# Changing a minibinder against L-rhamnose mutarotase

The target is a bacterial L-rhamnose mutarotase.

Target sequence: MTARDTAPHEAFLYIYRLKPGMGPAYDEKHRAVWPEILALIDAAGIYDYQIWRHAEIVVCRMRARDGFRAASAATAVSDVQRRWTASMADIFLSIADDAGEPLWLDEVFAHRVGEATR

Starting binder sequence: MSRLERIVRRFRRRFRRNPEYREVFEEAVEFAEEEGLDDSAAVIFLRMELLNSFGVFPLEEEEED

Modelled complex:
């Protein structure tokens, strides 16, 4: 089965789950994201990247110029990304389902005021 | 056998036919050991590294607990 991918520039969202009580640690880690990590994100074509949290639920939203799979592959080989991931790994309870897919959020409803006529 | 050992064995089996994935995975395993991650953190780290490297694990999803 081929993993879900996204269209170029399409916004997509998925969630992570944190261990109990790890919200503040997650927030603190993202208060000073390493500059090299920011550079990787930019180089991967990821933009409009926002992370939202409620308790142990983290919601990641982004767009990718070349779609999710291409963006993921573009970050793949960096020792810096490896160190960043390792520095946070003990915060997470879950980052994917049993099949290895991100916990994707599906759009259930959208209403946009006058976008086509403005 | 620990949860980490089970996961590592499953990924090694899964990637037997995929040298590119195998190489990335083995480097990640070595890194996790060098960093001294406990089993829980190591499992998260390994899954996140594969997700970040390849997007998902297209040949594995039915075999994970």
């Amino acid at each position: 089965m081929t993993a879900r991918d996204t269209a170029p520039h399409e916004a997509f969202l998925y969630i992570y789950r944190l261990k109990p009580g790890m919200g503040p640690a997650y927030d603190e880690k993202h208060r000073a994201v390493w500059p090299e990590i920011l550079a990787l994100i930019d180089a991967a074509g990821i933009y409009d990247y926002q992370i939202w949290r409620h308790a142990e639920i983290v919601v990641c939203r982004m767009r990718a110029r070349d779609g999710f799979r291409a963006a993921s592959a573009a970050t793949a080989v960096s020792d810096v990304q490896r160190r960043w991931t390792a520095s946070m790994a003990d915060i997470f309870l879950s980052i994917a389902d049993d099949a290895g897919e991100p916990l994707w959020l599906d759009e259930v409803f959208a209403h946009r005021v006058g976008e086509a006529t403005r | 056998m620990s949860r980490l050992e089970r996961i590592v064995r499953r990924f090694r089996r899964r990637f037997r036919r995929n040298p590119e994935y195998r190489e990335v995975f083995e480097e990640a395993v070595e890194f996790a050991e060098e960093e001294g991650l406990d089993d829980s953190a190591a499992v998260i780290f390994l899954r996140m590294e594969l997700l970040n490297s390849f997007g998902v694990f297209p040949l594995e999803e039915e075999e994970e607990d």

Every structure and outcome here comes from computation, and none from measurement.

## Ala41→Phe and Ser53→Ile

We begin with Ala41→Phe and Ser53→Ile, both in the binder's third helix, and the mutant ranks worse than the starting design. Both changes add hydrophobic bulk, but neither design can be placed reliably on the target, so we have no contacts to explain the difference. The starting design remains our template, meaning the best design so far, from which each mutant is made.

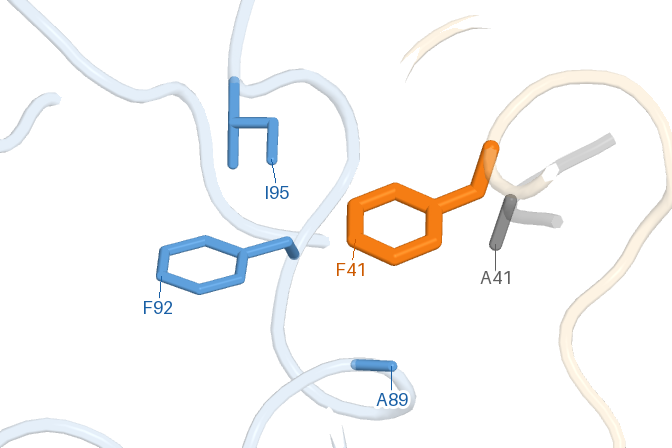
Ala41→Phe near target Ala89, Phe92 and Ile95, with the old binder laid onto the new pose, the old side chain in gray, the new one in orange and target residues in blue. In every panel, a dashed line is a polar contact in that particular model; the text counts only contacts that most of the models share.

## Arg47→Lys and Val56→Arg

Next come Arg47→Lys in the third helix and Val56→Arg in the loop after it. This mutant is predicted to bind more tightly, and now we have a pose we can read. The binder's Arg56 rests against target Ala3 and Glu101, forms a salt bridge with that glutamate, and hydrogen-bonds to the backbone of target Ala99. Binder Lys47 only grazes target Ile95.

Pairing a positive side chain with an acidic target loop looks like the larger contribution, although we cannot separate the two changes. Both go into the template.

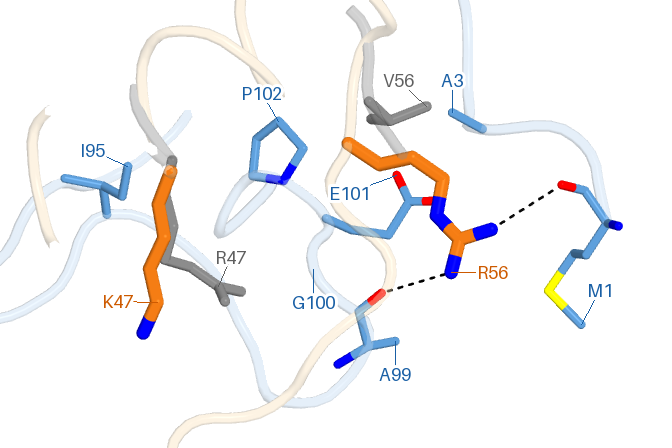
Val56→Arg and Arg47→Lys, with target Ala3, Ile95, Ala99 and Glu101.

## Leu37→Ile and Leu51→Lys

With Leu37→Ile in the loop before the third helix and Leu51→Lys within that helix, predicted binding is weaker. In the template, Leu37 brushes target Ala86 and Leu51 lies against target Pro102. The mutant has no dependable pose. Putting a charge against a nonpolar proline ring could be costly, though the isoleucine may share the blame. We keep neither change.

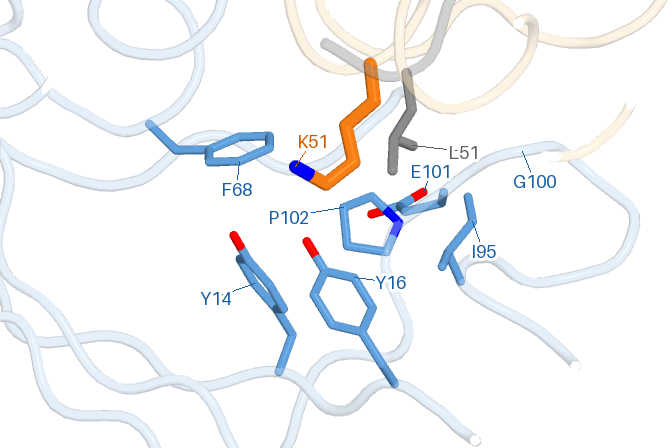
Leu51→Lys among target Tyr16, Phe68, Ile95 and Pro102.

## Asn52→Met

Now take a single change in the third helix, Asn52→Met. It is predicted to boost binding. The backbone hydrogen bond between this position and target Ala73 survives, and the methionine adds packing against target Gln81. Nearby, binder Met48 gains contact with target Tyr16. A longer, flexible, nonpolar side chain probably fills space that asparagine cannot reach. Met52 joins the template.

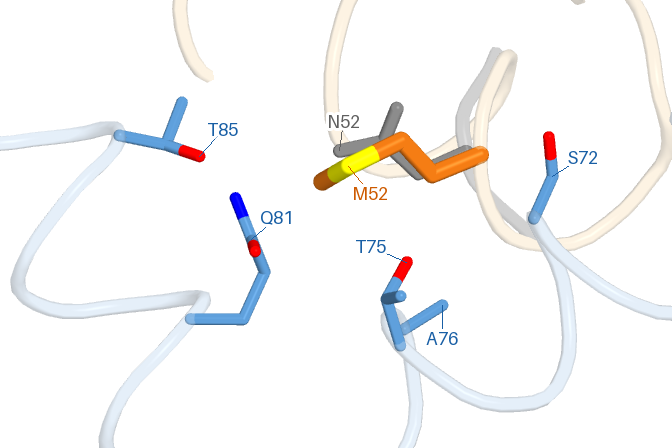
Asn52→Met beside target Ser72, Ala76, Gln81 and Thr85.

## Leu37→Ile and Phe54→Asn

Leu37→Ile returns, this time with Phe54→Asn at the end of the third helix, and the mutant ranks far worse. Its position on the target becomes uncertain. Yet the template's Leu37 only skims target Ala86, and its Phe54 hardly reaches target Ala3 and Arg69. Such light contacts do not explain so large a drop. The template stands.

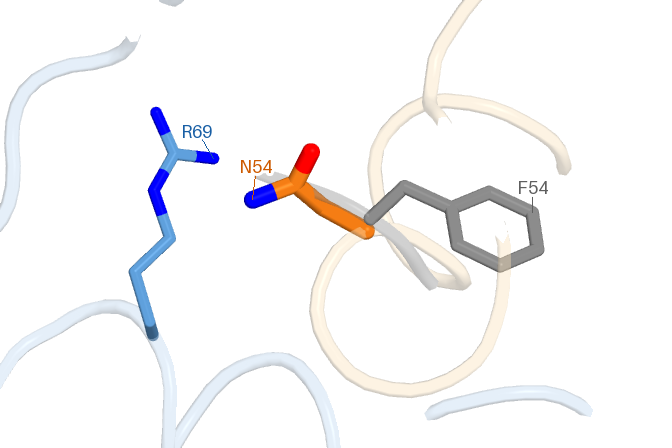
Phe54→Asn, shown with target Arg69.

## Glu27→Trp and Glu49→Trp

What about Glu27→Trp in the second helix together with Glu49→Trp in the third? The pair is predicted to diminish binding sharply. Both of these binder glutamates form salt bridges with target Arg82 in the template, whereas the mutant has no trustworthy pose. Tryptophan removes the complementary charge and brings a large ring, and either could be the trouble. We retain the glutamates.

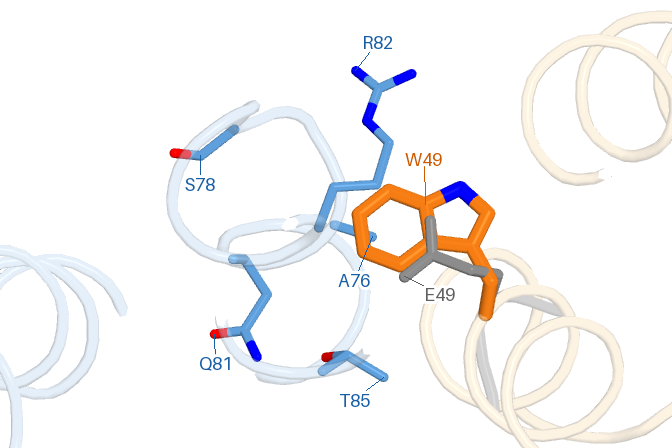
Glu49→Trp near target Gln81, Arg82 and Thr85.

## Phe31→Trp and Gly55→Val

Here we have Phe31→Trp in the second helix and Gly55→Val just past the third. This mutant is predicted to bind much more weakly, and it cannot be placed with confidence. The template's Phe31 lies against target Arg82 and Arg83, where a bigger ring may not fit. Its Gly55 sits lightly against target Ala3, Phe68, Arg69, Glu101 and Pro102, so valine could crowd that spot or restrict the turn out of the helix. Both changes are dropped.

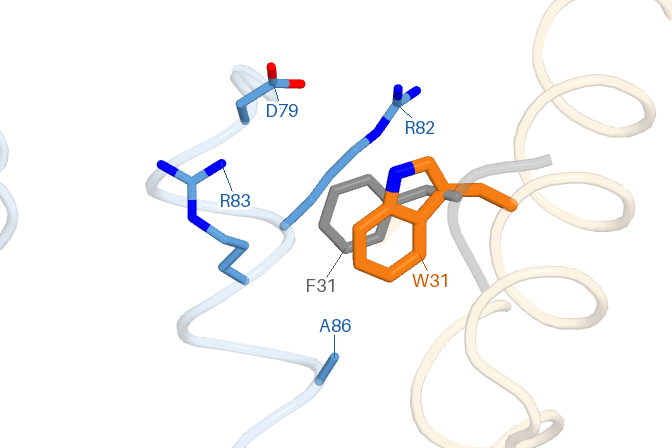
Phe31→Trp with target Asp79, Arg82, Arg83 and Ala86.

## Phe45→Tyr and Leu51→Met

Phe45→Tyr and Leu51→Met, both in the third helix, give a mutant that ranks worse. Locally, little moves. The tyrosine meets target Arg82, Thr85 and Ala86 as the phenylalanine does, and the methionine keeps leucine's contact with target Pro102. Farther along, binder Arg56 loses its hydrogen bond to the backbone of target Ala99. That may contribute, but we cannot say which change causes it. The template is unchanged.

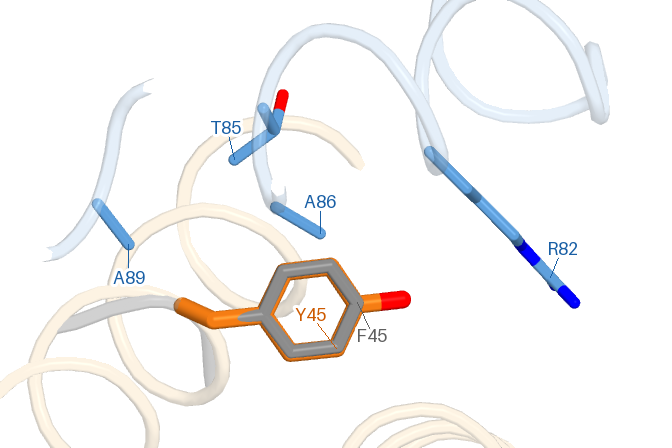
Phe45→Tyr facing target Arg82, Thr85, Ala86 and Ala89.

## Leu51→Phe and Arg56→His

Combine Leu51→Phe in the third helix with Arg56→His in the following loop, and predicted binding is greatly diminished. No reliable pose remains. Histidine is shorter than arginine and mostly neutral, so it is unlikely to reproduce the salt bridge to target Glu101 or the hydrogen bond to target Ala99. Phenylalanine may also be too bulky for leucine's place against target Pro102. We carry neither forward.

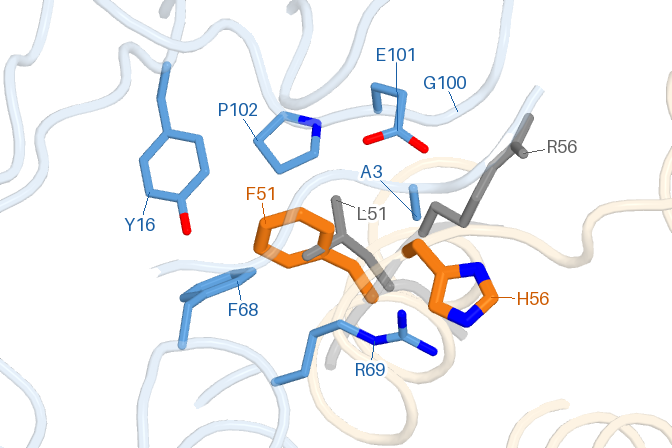
Arg56→His and Leu51→Phe amid target Ala3, Phe68, Glu101 and Pro102.

## Ala41→Pro

On its own, Ala41→Pro, early in the third helix, ranks far worse. The template's alanine fits against target Ala89 and Asp90, while the mutant's placement is unresolved. Proline constrains the backbone and lacks an amide hydrogen, so it may distort the start of the helix or spoil this close approach. Alanine stays.

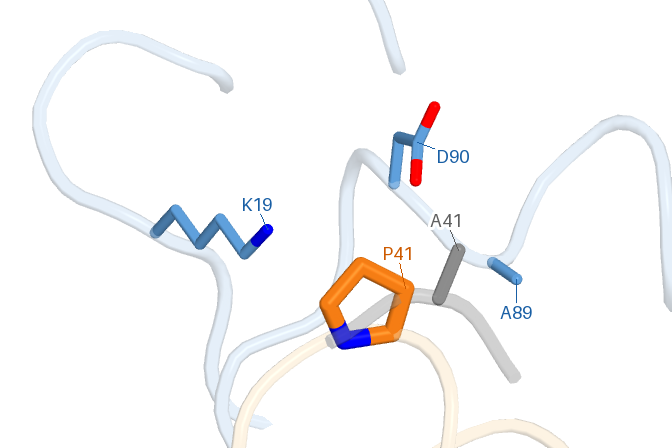
Ala41→Pro next to target Lys19, Ala89 and Asp90.

## Ser53→Arg and Phe57→Ile

Now we pair Ser53→Arg in the third helix with Phe57→Ile in the following loop. The mutant is predicted to bind much more tightly. Where serine only grazes target Ala73 and Ala76, arginine lies against target Ala76 and Val77, presumably using the nonpolar stretch of its long side chain. The isoleucine preserves the packing and backbone hydrogen bond with target Gly100, but gives up phenylalanine's contact with target Ala96.

Elsewhere, binder Leu51 gains contact with target Ile95, and binder Glu27 loses its salt bridge to target Arg82. Better packing may therefore outweigh a salt bridge, although we cannot credit either change alone. This mutant becomes the template.

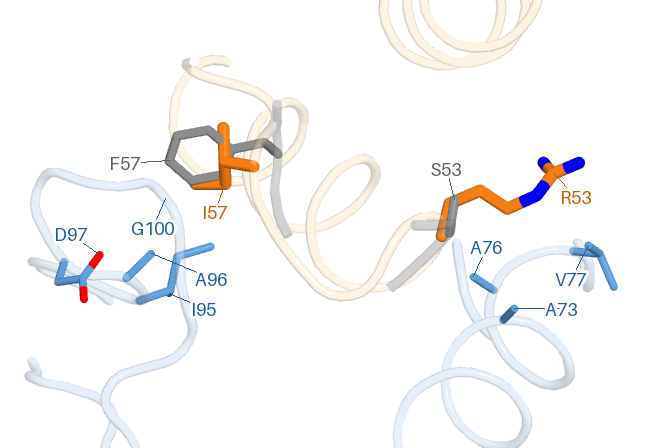
Phe57→Ile and Ser53→Arg, with target Ala76, Val77, Ala96 and Gly100.

## Phe31→Tyr and Phe45→Trp

Phe31→Tyr in the second helix and Phe45→Trp in the third are together predicted to diminish binding greatly. The tyrosine hydrogen-bonds to target Asp79 and still touches target Arg82, but loses target Arg83. The tryptophan keeps the old packing and adds a hydrogen bond to the backbone of target Arg82. Even a close approach of like charges, binder Asp38 and target Asp90, disappears.

However, binder Met52 loses its backbone hydrogen bond with target Ala73, and binder Arg53 leaves target Ala76. The larger rings may shift the helix, gaining local hydrogen bonds at the expense of the overall fit. We stay with the template.

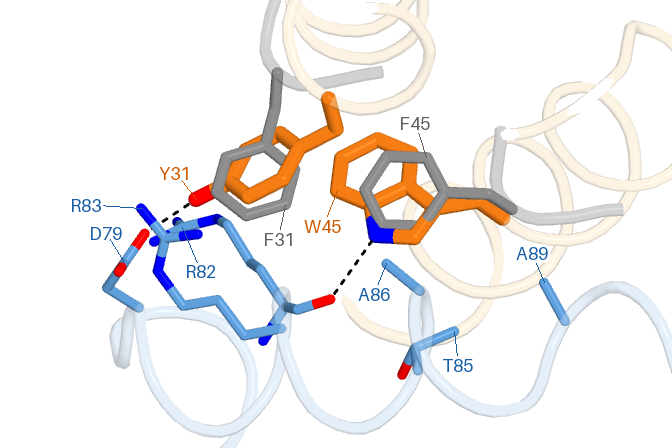
Phe45→Trp and Phe31→Tyr beside target Asp79, Arg82, Arg83 and Ala86.

## Phe31→Leu and Leu37→Lys

With Phe31→Leu in the second helix and Leu37→Lys in the loop after it, the mutant ranks far worse. The lysine keeps contact with target Ala86, hydrogen-bonds to its backbone and forms a salt bridge with target Asp90. Meanwhile, the smaller Leu31 holds target Arg82 but loses Arg83, and binder Met48 loses target Tyr16. The new polar contacts apparently do not repay the lost packing, and neither change is kept.

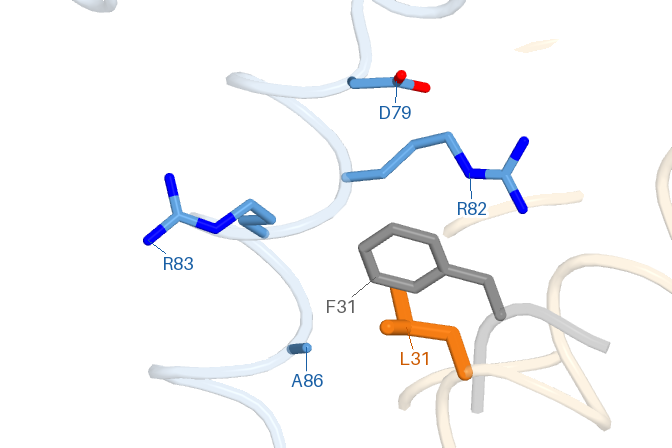
Phe31→Leu near target Asp79, Arg82, Arg83 and Ala86.

## Phe45→Asn and Leu51→Gln

Phe45→Asn and Leu51→Gln put two amides on the third helix, and predicted binding is much weaker. The asparagine only skims target Arg82, Thr85, Ala86 and Ala89, so the ring's firm packing is gone. The glutamine still meets target Pro102, but trades packing against target Ile95 for a hydrogen bond to its backbone. Although binder Phe31 picks up target Ala86, the loss of nonpolar contact probably dominates. The template holds.

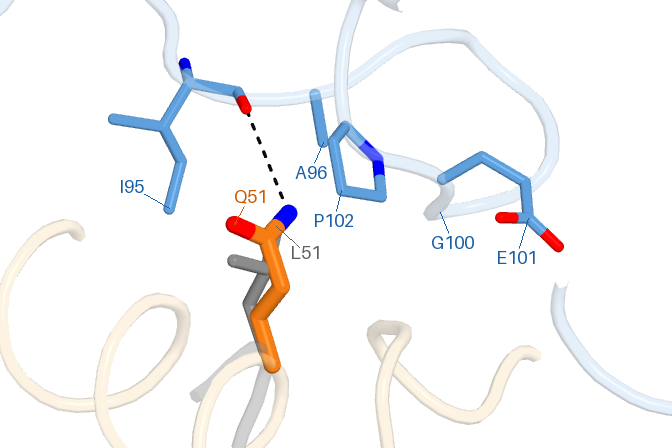
Leu51→Gln with target Ile95, Ala96 and Pro102.

## Ile44→Met and Met52→Gln

Staying in the third helix, we come to Ile44→Met and Met52→Gln, a mutant predicted to bind more weakly. Binder Met44 keeps target Ala89 and Phe92 and reaches on to Leu93 and Ile95. Binder Gln52 retains the backbone hydrogen bonds to target Ser72 and Ala73, but exchanges packing against target Ala76 and Gln81 for a hydrogen bond to target Thr85.

Other contacts shift both ways. For instance, binder Glu27 regains its salt bridge, while binder Met48 and Arg53 lose target Tyr16 and Val77, respectively. The result fits a preference for nonpolar packing at position 52 without proving it. We adopt neither change.

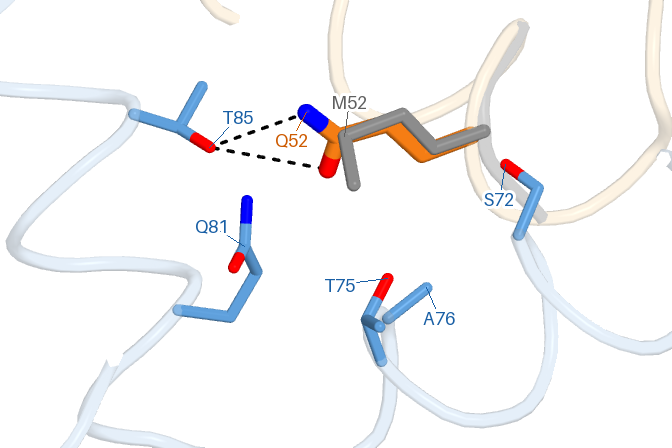
Met52→Gln among target Ser72, Ala76, Gln81 and Thr85.

## Met48→Phe and Leu59→Ile

Met48→Phe in the third helix and Leu59→Ile in the following loop leave predicted binding about the same. The phenylalanine meets target Tyr16, Thr85, Phe92 and Ile95, just as methionine does. The isoleucine loses leucine's hold on target Ala99 and Gly100, and binder Ile44 loses target Phe92. This hydrophobic patch seems to accept a ring, though gains and losses could be cancelling. We leave the template as it is.

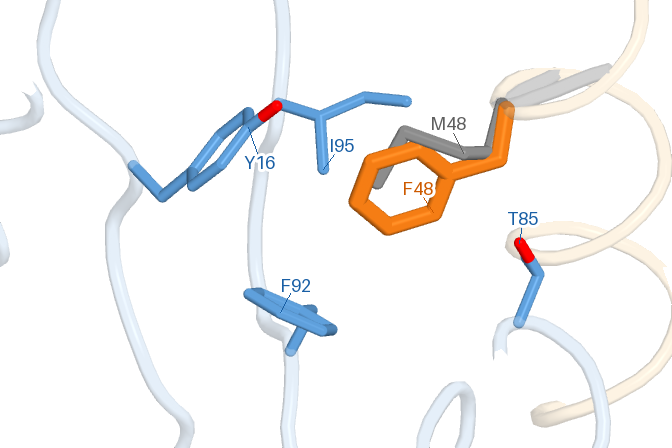
Met48→Phe with target Tyr16, Thr85, Phe92 and Ile95.

## Met48→Leu and Arg56→Phe

Take Met48→Leu in the same helix with Arg56→Phe in the loop, and the mutant ranks worse. Leucine keeps target Thr85, Phe92 and Ile95 but falls short of Tyr16. Phenylalanine rests against target Ala3 and Glu101, as arginine does in the current template, but offers the glutamate no opposite charge. Either difference could matter, and the return of binder Glu27's salt bridge to target Arg82 does not make up the loss. Both changes are set aside.

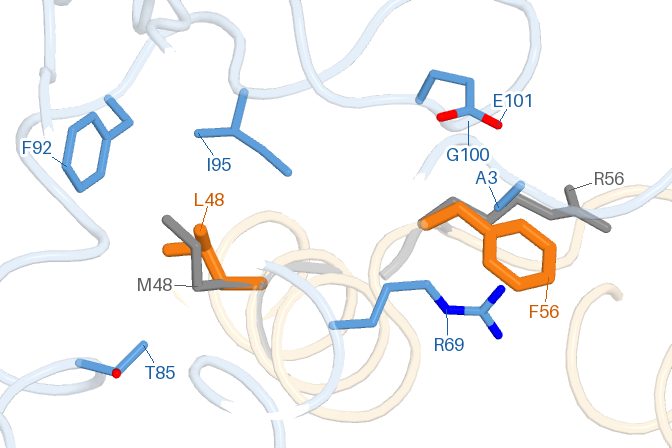
Arg56→Phe and Met48→Leu, with target Ala3, Phe92, Ile95 and Glu101.

## Leu51→Met and Arg56→Trp

Leu51→Met in the third helix and Arg56→Trp in the loop are predicted to diminish binding substantially. Methionine keeps target Pro102 but loses Ile95, and tryptophan keeps target Ala3 but loses Glu101. Binder Met48, Glu49 and Arg53 also lose their packing against target Tyr16, Arg82 and Val77, respectively. This suggests a loosening along the helix, even though binder Glu27 again recovers its salt bridge. We keep the template.

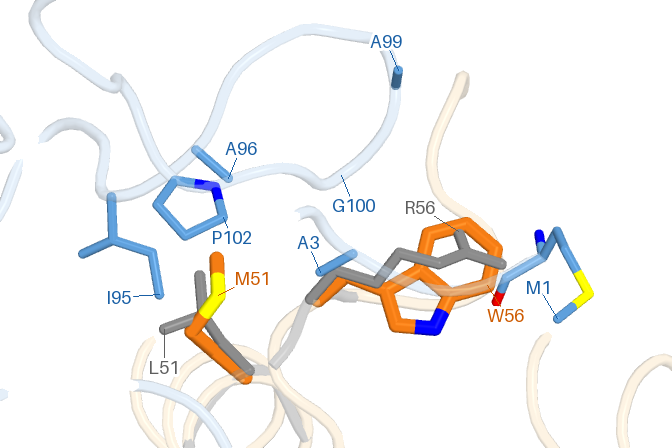
Arg56→Trp and Leu51→Met near target Ala3, Ile95 and Pro102.

## Glu49→His and Phe54→Gln

The mutant with Glu49→His and Phe54→Gln, both in the third helix, ranks far worse. Histidine lies against target Arg82 as glutamate does, and glutamine grazes target Ala3 and Arg69 as phenylalanine does, so the contacts offer no explanation. Losing a negative charge beside target Arg82 is one possibility. Neither change is retained.

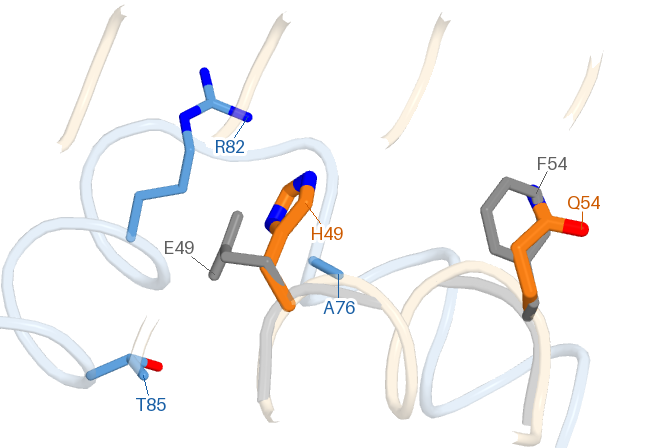
Glu49→His and Phe54→Gln, with target Ala76, Arg82 and Thr85.

## What this target wants from a binder

The best design overall carries Arg47→Lys, Asn52→Met, Ser53→Arg, Val56→Arg and Phe57→Ile. It ranks far better than the start, and its interface is predicted with confidence.

Final binder sequence: MSRLERIVRRFRRRFRRNPEYREVFEEAVEFAEEEGLDDSAAVIFLKMELLMRFGRIPLEEEEED

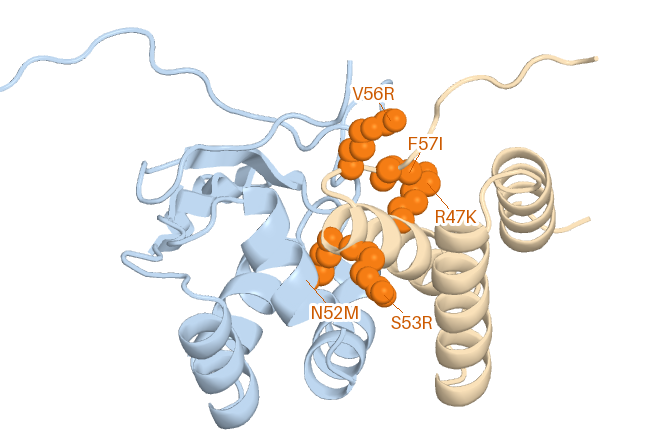
The whole final complex, with the target in pale blue, the binder in pale orange and the side chains that differ from the start as orange spheres.

The predictions favor a helix with a closely fitting, largely nonpolar face. On the binder, that means small Ala41 against target Ala89 and Asp90, Ile44 against target Ala89 and Phe92, and Leu51 against target Ile95 and Pro102. Position 48 appears to suit a hydrophobic side chain long enough to reach target Tyr16, as methionine and phenylalanine do. Methionine at position 52, against target Ala76 and Gln81, is the only improvement isolated by a single change.

Around target Arg82, the favored binder residues are Phe31, Phe45 and acidic Glu49. Farther along, the predictions favor long Arg53 across target Ala76 and Val77, positive Arg56 beside target Glu101, and Ile57 with its backbone bonded to target Gly100. Arg56's early salt bridge is not among the final contacts, so the role of its charge remains an inference.

As for what to avoid, the predictions disfavor proline at binder position 41, replacing the phenylalanines at 31, 45 or 54, polar side chains at 51 or 52, and rings at 49 or 56. Most of that evidence comes from paired changes, so the blame on any one position is tentative. Across these mutants, the predictions generally favor preserving packing along the whole helix over adding a hydrogen bond or salt bridge at its expense.